The target was the ferrous iron transporter FeoA-like domain-containing protein from Gammaproteobacteria.

Target sequence: MTHVSHSVDAADSRSLWSLSVDERAYVAFVSDHDGDNICQRLADMGFLAGRSVTCLVTTGFGAPRVYAVGGSTYSIDKRTAQLIRVVNERPA

Starting nanobody, numbered sequentially like the target: EVQLVESGGGLVQPGGSLTLSCAASGFTGPIRIMAWYRQAPGKKRELVAGVLYSGVTVYMDSVKGRFTISRDNAKNSVYLQMNSLRAEDTAVYYCAAVSLDDDGEAQRYWGQGTLVTVSS

Modelled complex:
């Protein structure tokens, strides 16, 4: 008793920035709290709910990181990556 | 068969320069990222610089302004120009390449490494 296996709750989101190199996740949503059209620009790049995203390259000290989404690769700074929320399992 | 072949390593005095080269073969599509990593004795392998197919570059902080990465997409080659070398740059330098397969999964490949020694 007591070995309840909890997969990480699929509904819990975390920041895109939290991915390690080669870690894959799925876009849940993009936060829209800055008030400009950043959410639309990220959607145009392919950051849409359900899309697979993978961290390909990290550098140190908050420098931009490289992600794959929608068959493309992008260098994304920390502030922008923190707006992108991901989950470990593809949302329904 | 995928191969990454590095060259250009050697012994150099502090303040000197070297150029590392890496030629990639056997890829059936664009190489999304080409990069240089290094590993000093007793240390973990760390990214030095990377360059995307688009030409966008990333650098670790300690090499900015001293190292320049570039790539030739027609030759599937990547270069690292290292200037103002310091003793702490001594390491085995590894060429790396990342491609995406048909399912969008990252495939990472490594060269055998080339030694750079910066010593008086």
């Amino acid at each position: 008793m007591t070995h309840v296996s909890h997969s990480v709750d699929a509904a819990d989101s975390r920041s895109l920035w939290s991915l390690s190199v080669d870690e894959r996740a799925y876009v849940a949503f993009v936060s829209d709290h800055d008030g400009d059209n950043i959410c639309q620009r990220l959607a145009d790049m392919g950051f849409l709910a359900g899309r697979s995203v993978t961290c390909l390259v990290t550098t140190g000290f908050g420098a931009p990181r490289v992600y794959a989404v929608g068959g493309s690769t992008y260098s994304i700074d920390k502030r922008t990556a923190q707006l992108i929320r991901v989950v470990n399992e593809r949302p329904a | 068969e995928v191969q990454l072949v590095e060259s250009g390593g050697g012994l150099v005095q502090p303040g000197g320069s070297l150029t590392l080269s890496c030629a990639a073969s056997g890829f059936t599509g664009p190489i999304r990222i080409m990069a240089w990593y290094r590993q000093a004795p007793g240390k973990k392998r760390e990214l030095v610089a990377g360059v995307l197919y688009s030409g966008v570059t990333v650098y670790m902080d300690s090499v900015k302004g001293r190292f320049t990465i570039s790539r030739d997409n027609a030759k599937n080659s990547v270069y690292l120009q290292m200037n103002s070398l310091r003793a702490e740059d001594t390491a085995v330098y590894y060429c790396a390449a990342v491609s995406l397969d048909d399912d969008g999964e990252a495939q990472r490949y490594w060269g055998q490494g080339t030694l750079v020694t910066v010593s008086s």

All structures and effects on binding described here were predicted by computation, not measured.

The first trial made Glu105Asp in the binder's CDR3, where the glutamate lay against target Arg24 and formed a salt bridge with it. The variant ranked level with the starting design, which remained the reference. The shorter aspartate kept the salt bridge but lost the packing, while binder Asp103 gained a backbone hydrogen bond to Arg24 and binder Leu100 left target Gly71. These small changes may have offset one another.

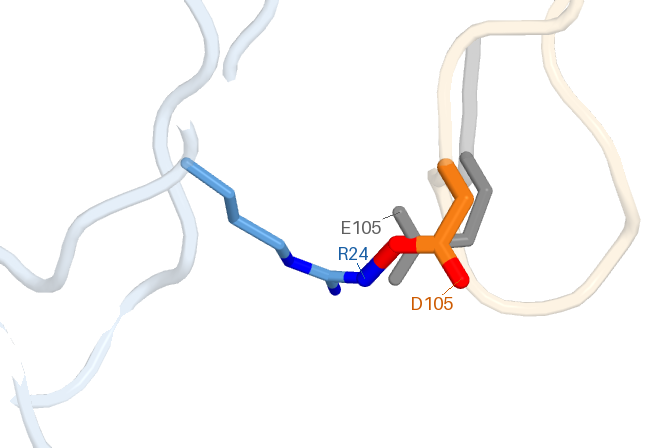
Glu105Asp is shown near target Arg24, with the old side chain gray, the new one orange and the target blue. In every panel, a dashed line is a polar contact in that particular model; some don't hold up in repeat predictions, and the text doesn't count them.

Arg32Glu reversed the charge of a CDR1 residue that touched target Thr73 and hydrogen-bonded to the backbone of target Gly71. The ranking was essentially unchanged. Glutamate still reached Thr73 but lost the hydrogen bond, suggesting that neither that bond nor the positive charge mattered much in this design.

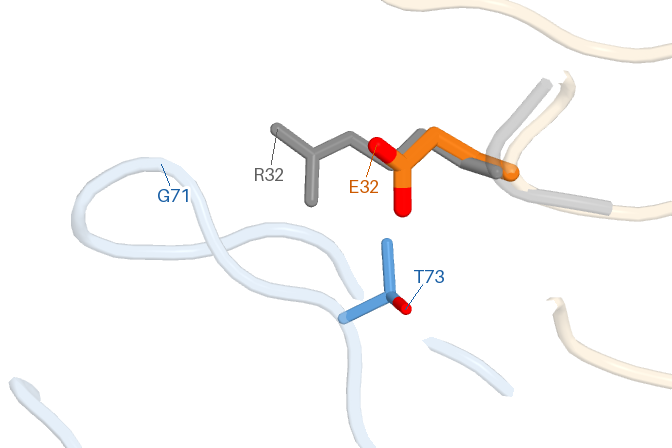
Arg32Glu is shown with target Gly71 and Thr73.

The next CDR1 mutation, Ile33Ala, shortened a side chain that rested on target Leu56, Val57 and Val66. This variant ranked far worse and could not be placed on the target with confidence. A methyl group was probably too small to cover these hydrophobic strand residues.

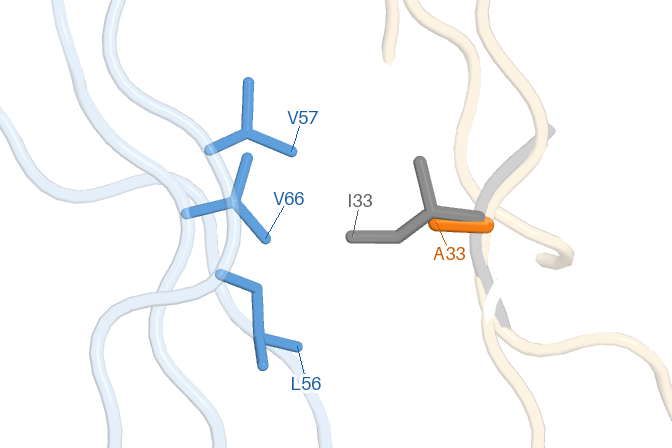
Ile33Ala is overlaid on the reference pose beside target Leu56, Val57 and Val66.

Gly29Leu+Ile33Leu changed the same isoleucine together with a CDR1 glycine that had no consistent target contact. The pair outperformed the reference in silico and replaced it. Leu29 made no steady contact either, and Leu33 touched only target Leu56. Leucine preserved the hydrophobic bulk at position 33, but the contacts did not explain the gain, and neither mutation could be credited alone.

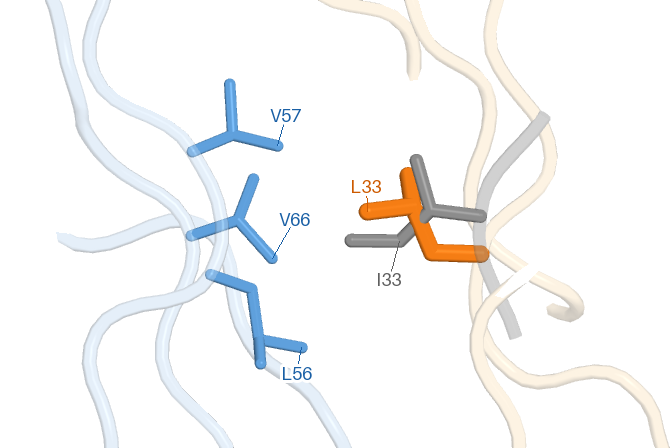
Ile33Leu is shown with target Leu56, Val57 and Val66.

In CDR3, Leu100Val trimmed a side chain lying against target Ala68, Gly71 and Ser72. It ranked about the same as the new reference. Valine retained Ala68 and Gly71 and gave up Ser72, so a smaller aliphatic residue appeared sufficient for this patch.

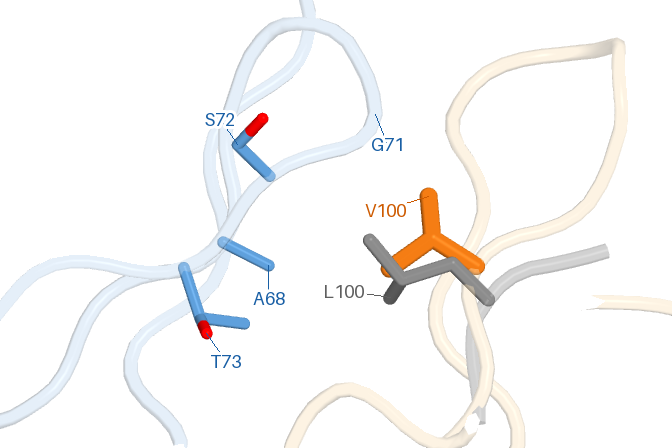
Leu100Val is shown with target Ala68, Gly71, Ser72 and Thr73.

Arg32Asn replaced the CDR1 arginine, which in this reference touched only target Thr73. The variant neither outperformed nor underperformed in silico. Asparagine maintained that contact, although binder Leu33 lost its contact with target Leu56. As with glutamate, a shorter polar side chain seemed able to do what arginine did at this stage.

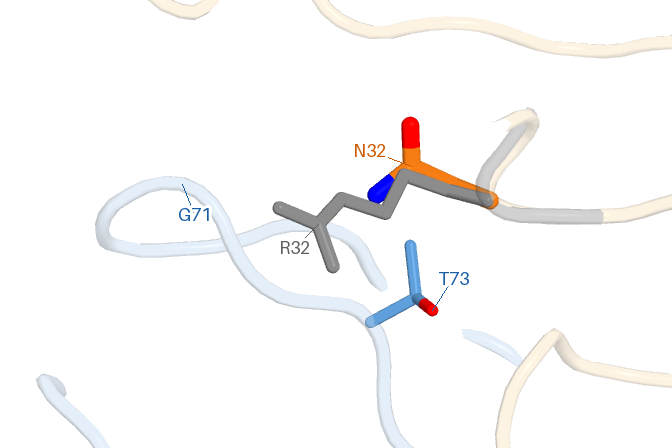
Arg32Asn is shown near target Gly71 and Thr73.

Gln107Leu put a hydrophobic residue at a CDR3 position with no persistent target contact. It ranked better and became the reference. Leu107 also lacked a steady contact, but the interface shifted elsewhere. Binder Arg32 now lay against target Gly71 and exchanged its packing on Thr73 for a hydrogen bond, and binder Asp103 gained a backbone hydrogen bond to target Arg24. Binder Val58 and Val98 lost contact with target Thr59 and Leu56, respectively. The benefit was probably indirect, perhaps arising from the conformation of CDR3.

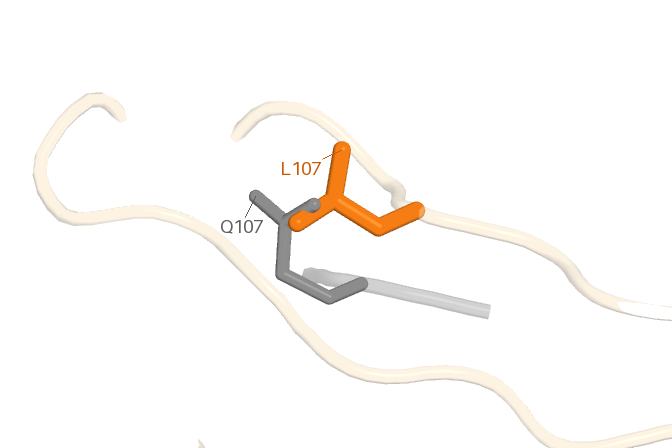
Gln107Leu is shown with no target residue close enough to draw.

Arg32Asn+Asp102Arg came next. Binder Arg32 by now touched target Gly71 and hydrogen-bonded to Thr73 and the Gly70 backbone, whereas Asp102 in CDR3 had no regular partner on the target. The combination underperformed in silico. Asn32 only grazed target Leu56 and Thr73, and Arg102 found no stable contact. Removing Arg32 may have cost more once it made these hydrogen bonds, but the charge reversal at position 102 could also have been responsible.

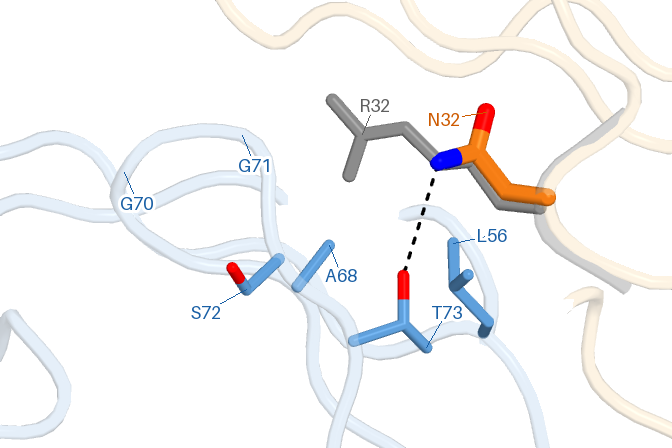
Arg32Asn is shown among target residues including Leu56, Gly70, Gly71 and Thr73.

Glu105Arg reversed the charge of the CDR3 glutamate that packed against target Arg24 and formed a salt bridge with it. The variant ranked better and was carried forward as the reference. Arg105 still lay against Arg24, now with like charges close together. Arginines can stack through their flat guanidinium groups, which might have eased the repulsion, but the contacts alone did not account for the improvement. The salt bridge was evidently dispensable.

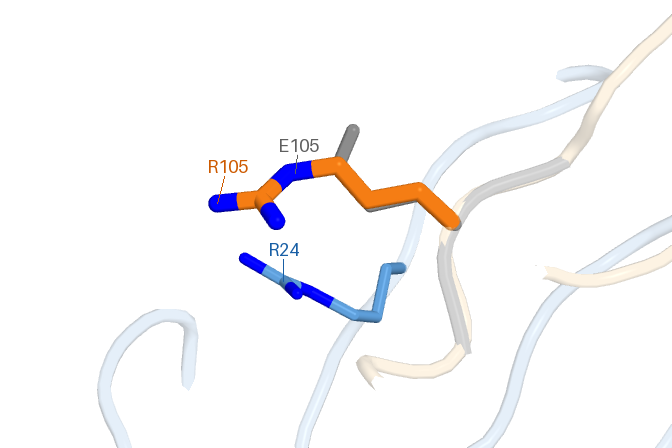
Glu105Arg is shown beside target Arg24.

Ala106Ser+Arg108Tyr altered two CDR3 residues that touched target Asp22. Arg108 also formed a salt bridge with that aspartate and a hydrogen bond to the backbone of target Leu56. The variant underperformed by a wide margin in silico, and no reliable binding geometry emerged. Loss of the arginine was a plausible cause, since neutral tyrosine cannot form the salt bridge, although the effect of the serine was not separated.

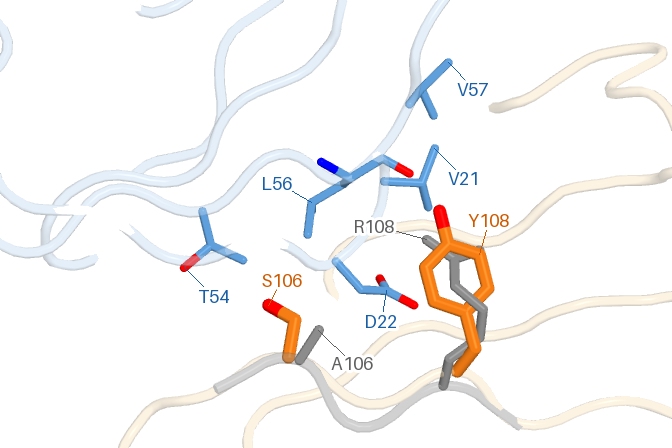
Ala106Ser+Arg108Tyr is overlaid on the reference pose near target Asp22, Thr54 and Leu56.

Ala106Pro changed only the alanine that rested on target Asp22. It ranked worse than the reference. Proline kept that contact and added target Thr54, while binder framework residue Leu47 reached target Val57. The added contacts did not explain the decline. Proline restricts the backbone and removes its amide hydrogen, which may have suited this part of CDR3 poorly.

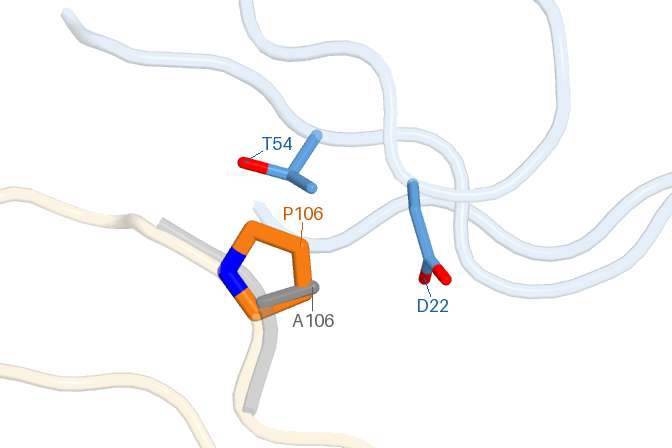
Ala106Pro is shown with target Asp22 and Thr54.

Asp103Ser+Gly104Arg replaced CDR3 neighbours whose backbones hydrogen-bonded to target Arg24 and Thr54, respectively. In silico, the pair underperformed. Both bonds survived, and Arg104 additionally touched target Ser52 and Gly70 and hydrogen-bonded to the Gly70 backbone. However, binder Arg32 lost its contacts with target Gly70 and Gly71, and binder Leu100 traded target Ala68 for Thr54. The new arginine may have competed with Arg32 for the same target loop, though the trial did not isolate it.

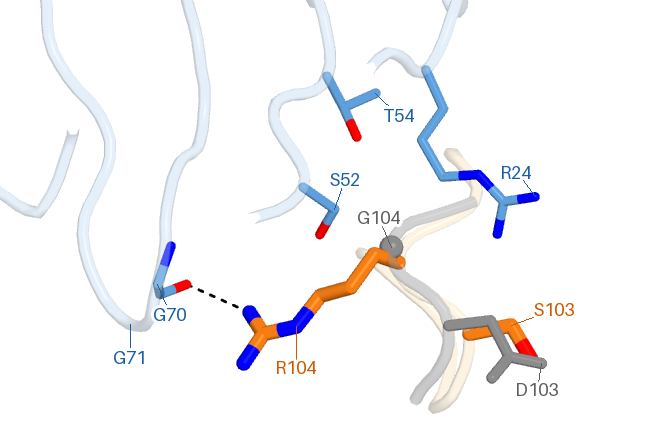
Asp103Ser+Gly104Arg is shown with target Arg24, Ser52, Thr54, Gly70 and Gly71.

Asp103Glu lengthened the acidic residue whose backbone bonded to target Arg24. The result ranked on a par with the reference. Glu103 made the same hydrogen bond, as might be expected for an interaction that did not involve its side chain.

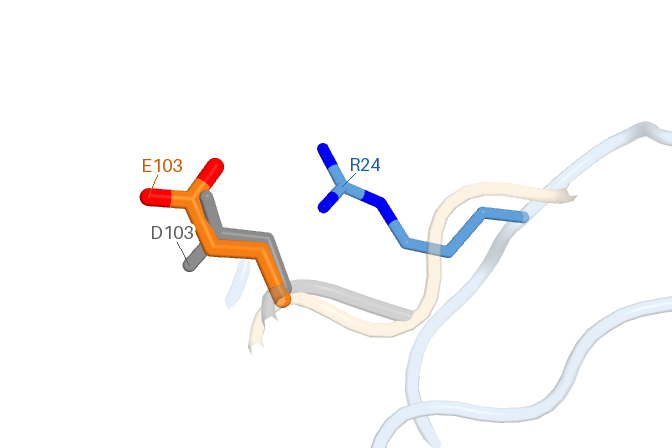
Asp103Glu is shown beside target Arg24.

Leu33Val+Arg108His combined mutations in CDR1 and CDR3. Leu33 had covered target Leu56 and Val57, while Arg108 had linked target Asp22 and the Leu56 backbone. This design ranked far worse. Val33 touched only Val57, and His108 packed against and hydrogen-bonded to Asp22 without the salt bridge or the bond to Leu56. Binder Arg32 also lost target Gly70 and Gly71, and binder Arg105 no longer packed against target Arg24, although binder Leu47 gained target Val57. A shorter, mostly neutral histidine probably replaced arginine poorly, but the smaller valine may have contributed.

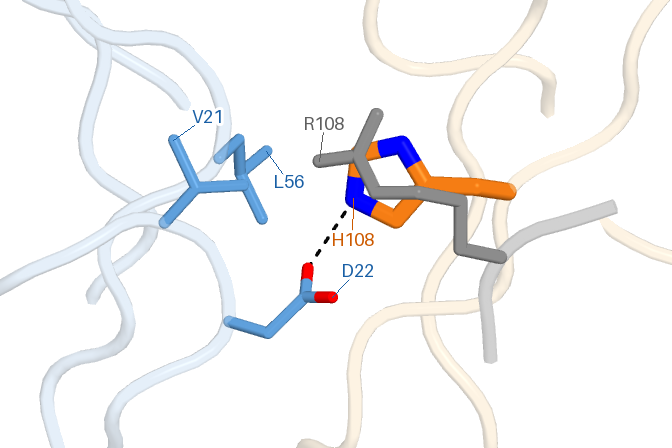
Arg108His is shown with target Val21, Asp22 and Leu56.

Arg108Lys exchanged the same arginine, the partner of target Asp22 and Leu56, for another positive residue. It greatly underperformed the reference in silico. Lysine kept the salt bridge but lost both the packing against Asp22 and the hydrogen bond to the Leu56 backbone, while binder Val58 gained contact with target Thr59. Charge alone therefore seemed insufficient. The site probably favored the broad guanidinium group, which can donate hydrogen bonds in several directions at once.

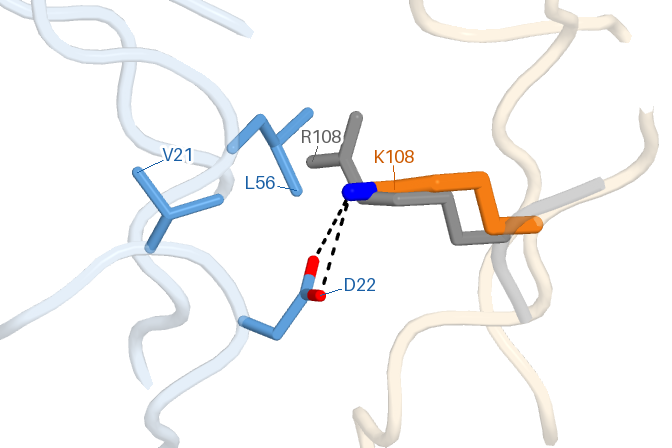
Arg108Lys is shown with target Val21, Asp22 and Leu56.

Asp103Gly removed the side chain from the CDR3 residue that met target Arg24 through its backbone. The ranking showed no clear change, and the reference was retained. Glycine preserved the hydrogen bond, supporting the inference that this position contributed through its main chain.

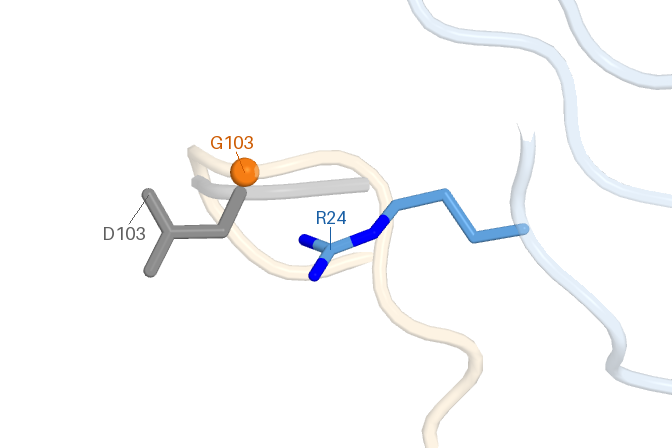
Asp103Gly is shown beside target Arg24.

The best design overall was Gly29Leu+Ile33Leu+Glu105Arg+Gln107Leu, which ranked far better than the starting nanobody and had a confidently predicted interface.

Final sequence: EVQLVESGGGLVQPGGSLTLSCAASGFTLPIRLMAWYRQAPGKKRELVAGVLYSGVTVYMDSVKGRFTISRDNAKNSVYLQMNSLRAEDTAVYYCAAVSLDDDGRALRYWGQGTLVTVSS

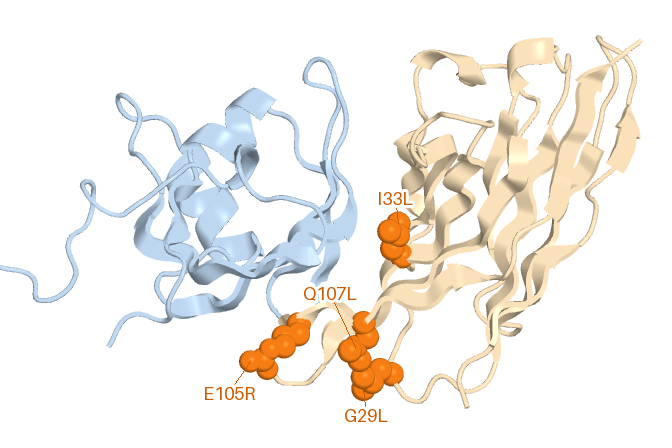
The final complex is shown with the target pale blue, the binder pale orange and the side chains that differ from the start as orange spheres.

The predictions favored a binder that combined a specific polar anchor with hydrophobic cover of the target's strands. The clearest preference was for arginine at binder position 108, engaging target Asp22 and the Leu56 backbone, where even lysine fell far short. Position 33 favored a large aliphatic residue, leucine or isoleucine, against target Leu56 and Val57. In the final model, binder Leu52 extended this cover to target Val66, Thr73 and Tyr74, and binder Leu100 to target Leu56 and Ala68, with valine tolerated at position 100 in an earlier design.

Around this core, binder positions 103 and 104 held target Arg24 and Thr54 through backbone hydrogen bonds, and the side chain at 103 mattered little. Arginine was preferred to glutamate at binder position 105 despite the nearby target Arg24, and leucine to glutamine at 107 without any steady contact. Binder Arg32 was replaceable early but appeared worth keeping once it hydrogen-bonded to target Gly70 and Thr73. The predictions disfavored replacing binder Arg108, shrinking position 33 to alanine, placing proline at 106 and, less certainly, crowding the target's Gly70 loop with a large residue at 104.